Designing a minibinder for a CheW-like protein

The target is a CheW-like domain-containing protein, possibly a single domain of it: MDKDVMQKKDFVELLGFRLGGQDYAIRIESVREVADLMERTRVPFSPHGFLGVMSLKGEVIPLIDLRSLFGFPDEINGTERVIVVKTDGEAVGFLVDNVTGIYPVSEDSINPLKGTKYVNGELKFDGSIVRLLDHNAVLENFFKSTREISRK

The starting design, a helical minibinder of 67 residues, is: QRRRRRLSRILLRLIEEAFDQFIEEQGDRPDDEDFIDDFLDFLAENMPLFGDPEFLEEIREFLEEFQ

Predicted structure:
């Protein structure tokens, strides 16, 4: 009898998206849903990257514009998508240029990145370099940059 | 007193950052207590989504507790 061929690779599913003509992805287990940017309310005096809030199914979702945070053009033209991410049981919407799909990858194909802002990995998929978003780093850096306690 | 389940903690922290920016744009003023009332009035006037008094009260409680 052949030896037990255990699945040697752990597969993860990624949700692909684009910012400024470049390919990114996020692990699907962090994604609650994908929505259109329909109606939003700007919060006055918002820090950079905080676009405002959106009502989604009776829930008020904060919107963070990833294009702004990554330094890409961030004009709103009506074709954008919102990736609703859950973290610690709470929801936040990430505004992106477009969603490219969901695809499985081997965990081994993800090369770790260190010292790169908001990104903690990259992989080659279908001939393109895809950068893996660290959504927790987005949130931590966003709050850390405006924390009064850390400034004092 | 109720828990802050109407507005997420992430949203409340983002609103606090906006409040800090609001204060910085007001310059030096002798009465810090007016800043929260002024900010909440500004939100209510400019954000129909926060016209619901329960949302404004959650924001007030958050800002007063961690001021």

The site is largely nonpolar. It spans a target loop from T41 to F50, strand residues including V53, V60, P62 and the acidic E90, and helical residues L139, F142 and F143. All structures and outcomes here are predicted, not measured. Each trial mutates the reference, meaning the best design so far, and is compared with it. Residues belong to the binder unless marked as the target's.

What do L11R and Q21D, both in helix 1, do to the starting design?

Prediction: Affinity falls sharply, and the variant has no reliable pose. L11 rests against target V53, V60 and P62, and Q21 against target F45. Placing charges on these nonpolar surfaces is probably costly, though either mutation could be responsible.

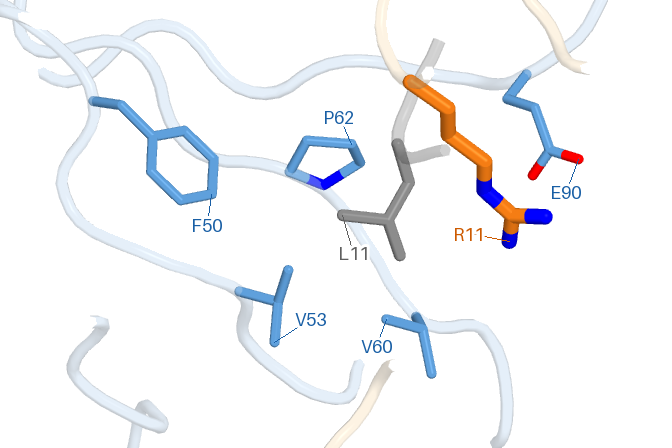
L11R is shown near target V53, V60 and P62, with the old side chain gray, the new one orange and the target's residues blue. Throughout, dashed lines are the polar contacts of just the one model drawn; the description keeps to bonds found in a majority of the models.

How does I10T, in helix 1, fare on its own?

Prediction: It is damaging. I10 touches target E90 and forms a backbone hydrogen bond with it. Threonine keeps the branched shape but offers less nonpolar surface, which may matter, although its placement is too uncertain to tell.

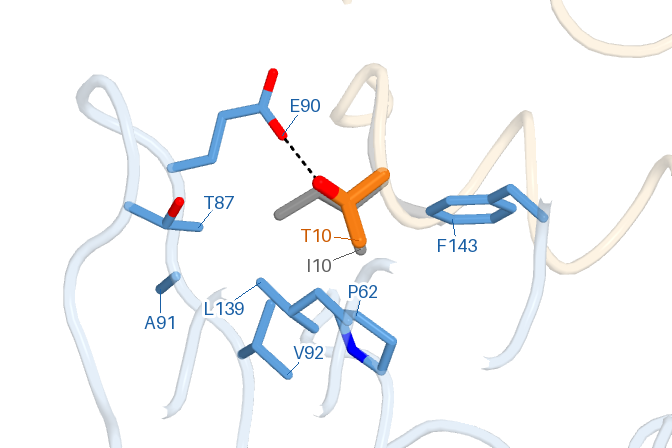
I10T is shown with target P62, E90 and V92.

What if S8I changes the loop before helix 1?

Prediction: Affinity drops steeply. S8 lies against target E90, and no dependable complex emerges with isoleucine. A bulky, branched side chain may fit poorly beside that acid or restrict the loop.

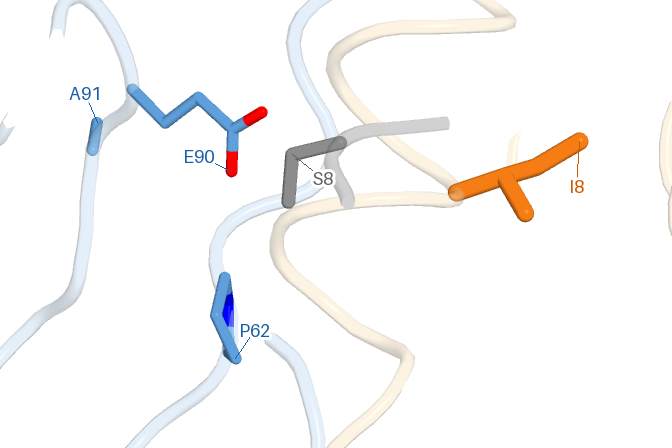
S8I is laid onto the earlier pose, near target P62, E90 and A91.

What comes of combining I10R and I15V in helix 1 with F55M in helix 3?

Prediction: The combination is very damaging. In the reference, I10 meets target E90, I15 grazes target F50, and F55 leans on target V60. Arginine might seem a natural partner for the glutamate, but no trustworthy pose supports that pairing, and the three effects cannot be separated.

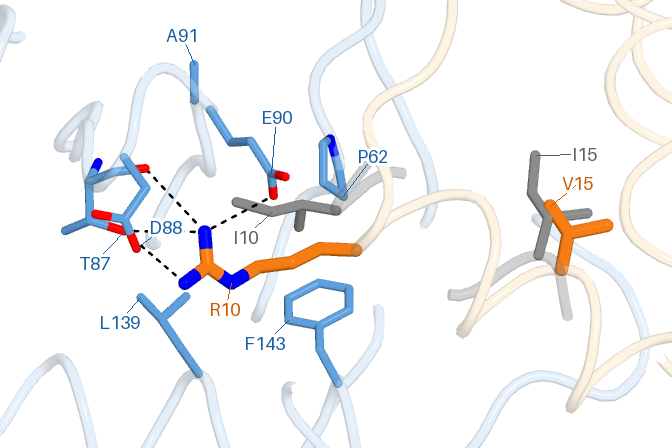
I10R and I15V appear with target P62, D88, E90 and F143.

How do S8Q in the opening loop and F22V in helix 1 compare with the reference?

Prediction: Affinity falls a long way, leaving the binding mode unresolved. S8 adjoins target E90, while F22 sits on target F45. Losing that contact between aromatic rings could explain the result, as could crowding from the longer glutamine.

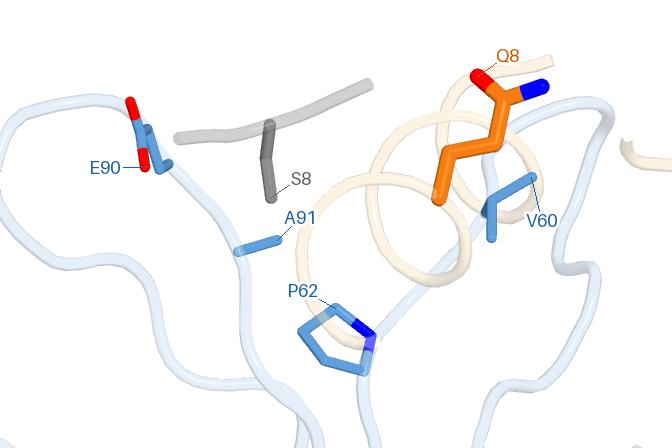
S8Q is overlaid on the earlier pose, with target V60, P62 and E90.

What happens with Q21N in helix 1 and L49V in the loop after helix 2?

Prediction: The pair is tolerated, with little change, and is not kept. N21 retains the contact with target F45 and adds a hydrogen bond to its backbone. Position 49 leaves target V53 and V60 for target T41, and L14 loses target P62. Gains and losses may cancel.

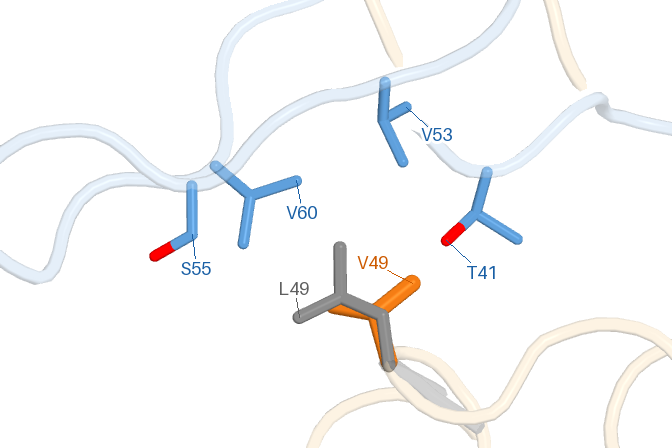
L49V is drawn among target T41, V53 and V60.

Suppose I10M and L11F in helix 1 join M47L in the loop after helix 2. What follows?

Prediction: Affinity is much lower, and the binder cannot be placed with certainty. In the reference, I10 meets target E90, L11 fits against target V53, V60 and P62, and M47 runs along target T41 to P44. All three replacements are hydrophobic, suggesting that shape matters too.

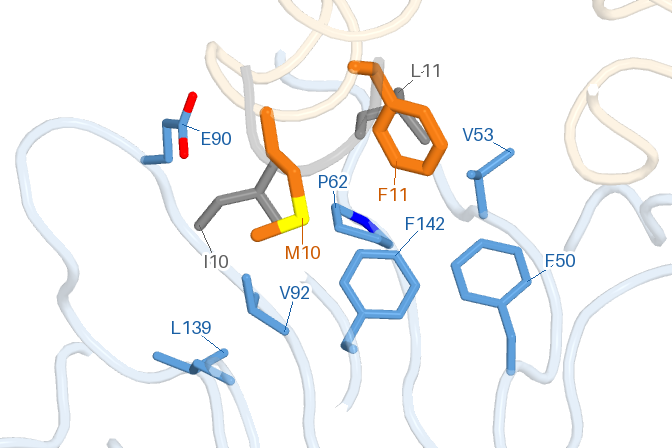
I10M and L11F are shown with target F50, V53, P62 and E90.

What about L7N in the opening loop with L43V in helix 2?

Prediction: These mutations are damaging. L7 covers target V60 and L43 touches target P44. A polar asparagine and a shorter valine could each weaken a nonpolar contact, but the new arrangement is too uncertain to confirm it.

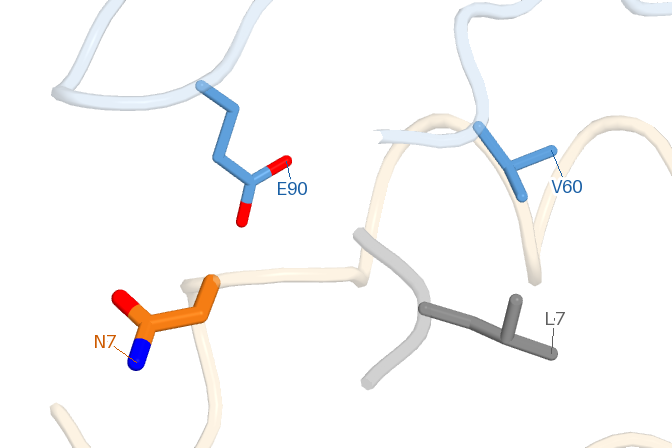
L7N is superimposed on the earlier pose, beside target V60 and E90.

What does E17S, in helix 1, change?

Prediction: Affinity stays about level, and the starting design remains the reference. Serine touches target P47 as glutamate does, and I10 picks up target V92. The negative charge at position 17 seems dispensable.

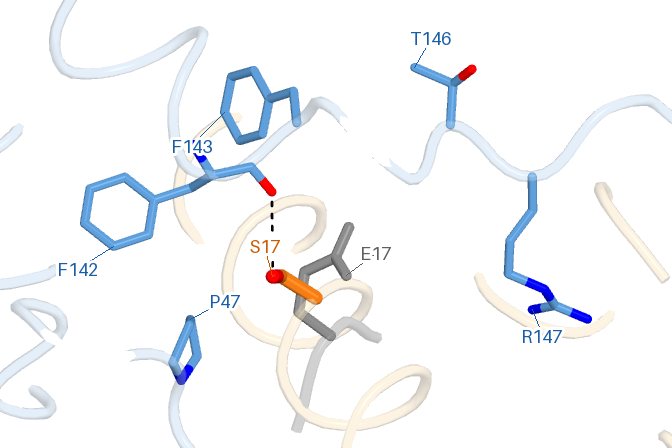
E17S appears near target P47, F142 and F143.

How does the design respond to L7W in the opening loop and F55M in helix 3?

Prediction: The pair is strongly damaging and yields no credible pose. Both original residues contact target V60. Tryptophan may be too large there, or methionine a poor substitute for the flat ring. F55M is never tried alone, so its share is unknown.

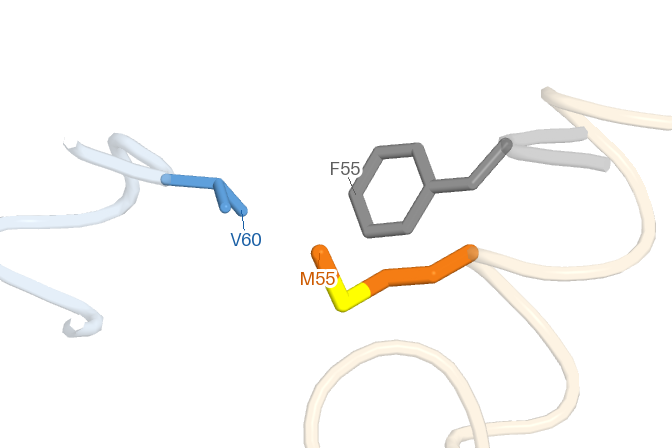
F55M is shown beside target V60.

What results from E17L and D20K in helix 1, together with F66R in helix 3?

Prediction: Affinity rises, and all three mutations enter the reference. L17 keeps target P47 and reaches target T146 and I149, surfaces that plausibly suit leucine. D20 sits near the like charge of target E148, whereas K20 removes that likely repulsion and hydrogen-bonds to the backbone of target S150. Position 66 has no lasting target contact before or after.

The binder also shifts: R9 forms a salt bridge with target E90, I10 trades that glutamate for target P62, and L7 leaves target V60. No single mutation can take the credit.

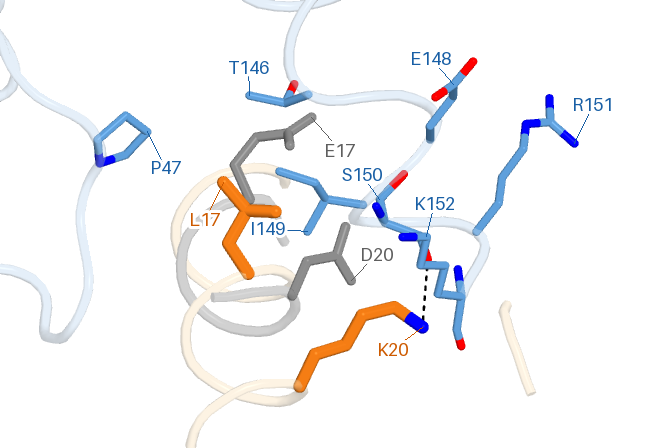
E17L and D20K are drawn with target P47, T146, E148, I149 and S150.

Where do R5Y in the opening loop and L17W in helix 1 take this reference?

Prediction: Affinity falls, so neither is kept. R5 only brushes target E59, and tyrosine finds no steady partner. W17 retains target P47 and T146, exchanges target I149 for S46, and hydrogen-bonds to the backbone of target T146. Elsewhere helix 1 both gains and loses contacts, so the cause is unclear.

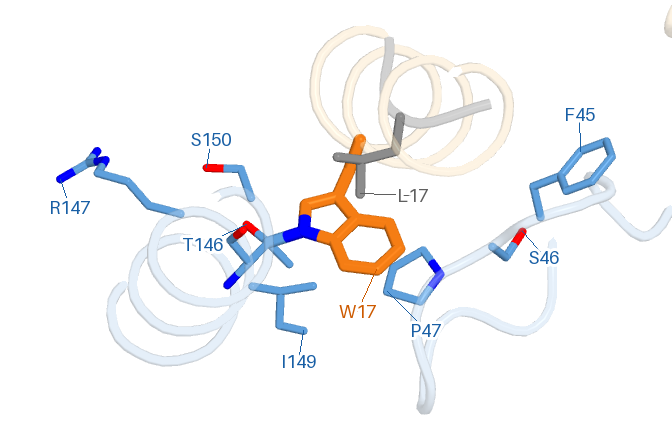
L17W is shown with target S46, P47, T146 and I149.

What is the effect of L14G and A18F, a turn apart in helix 1?

Prediction: They are severely damaging, with no well-defined complex. L14 nestles against target P47, F50 and F142, while A18 skims target V43, P44 and F45. Glycine removes a hydrophobic side chain and tends to destabilize helices, and phenylalanine may not fit where alanine does.

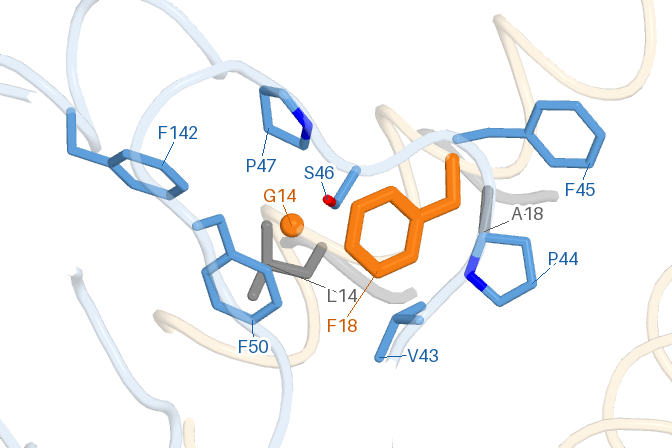
L14G and A18F appear with target P44, F45, P47, F50 and F142.

How does Q21N behave alone in helix 1 of the current reference?

Prediction: It is highly advantageous and is carried forward. Asparagine, one carbon shorter than glutamine, stays against target F45 and again hydrogen-bonds to its backbone. The pose shifts, returning I10 to target E90 and bringing L11 onto target F50, while R9 loses its salt bridge. The shorter amide seems well matched to the target loop. Its benefit may earlier have been masked by L49V, or may depend on the mutations adopted since.

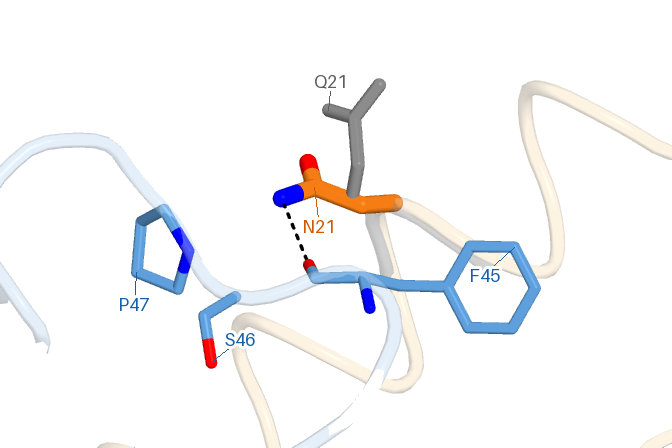
Q21N is shown near target F45, S46 and P47, with the old binder laid onto the new pose.

What if F42V in helix 2 accompanies L49V in the following loop?

Prediction: Affinity rises, and both join the reference. Position 42 moves from target F45 to P44. This time V49 reaches target T41 while holding target V53 and V60. L14 gains target P62, and L43 switches from target P44 to V43. Smaller hydrophobic side chains may let the binder settle more snugly, though neither is tested alone.

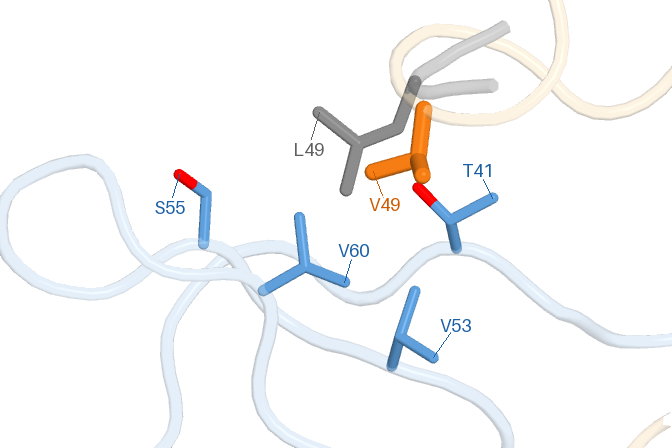
L49V appears with target T41, V53, S55 and V60.

How does I10T in helix 1 fare alongside the loop mutation M47V?

Prediction: The pair is tolerated, and the reference stands. T10 keeps the backbone hydrogen bond to target E90 and adds another, exchanging target V92 and L139 for F143. V47 rests on target T41 and V43, where methionine only grazes the former, but V49 loses target T41 and V53. Since I10T alone is predicted to damage the starting design, its effect appears to depend on its surroundings.

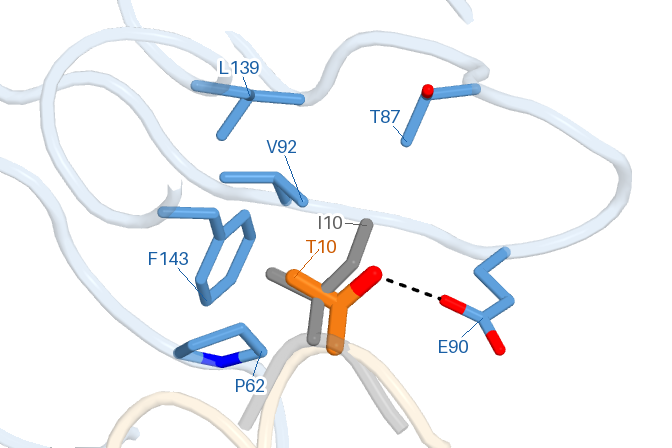
I10T is drawn with target E90, V92, L139 and F143.

The best design carries E17L, D20K, Q21N, F42V, L49V and F66R. Its interface is modelled with confidence, and it is predicted to bind far better than the start: QRRRRRLSRILLRLIELAFKNFIEEQGDRPDDEDFIDDFLDVLAENMPVFGDPEFLEEIREFLEERQ

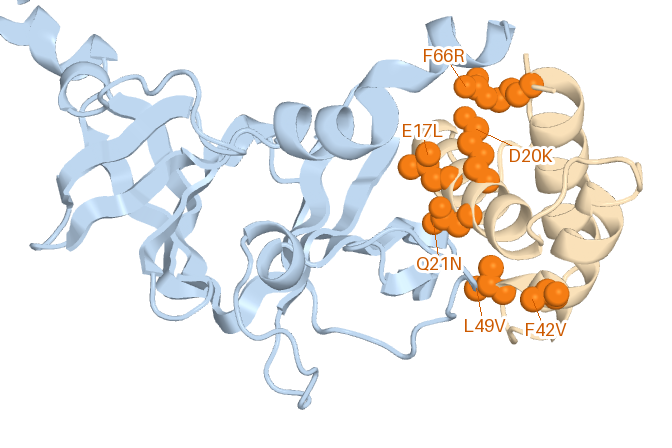
The whole final complex is shown with the target pale blue, the binder pale orange and the side chains that differ from the start as orange spheres.

The predictions favor a helix that lays nonpolar I10, L11, L14 and L17 across target P47, F50, V53, P62, V92, L139, F142 and F143. Hydrogen bonds flank this face: backbone bonds from R9 and I10 to target E90, and a bond from the short amide of N21 to the backbone of target F45, the clearest single gain. Small A18 and aromatic F22 also meet that phenylalanine. Valines at 42 and 49 are favored as a pair, as is lysine at 20 in the company of L17 and R66, while L7 and F55 cover target V60.

The predictions argue against enlarging S8. With less certainty, because these mutations come in combinations, they also disfavor charges at 11 and 21, large aromatics at 7, 11, 17 and 18, and stripping hydrophobic bulk from 14 or 22.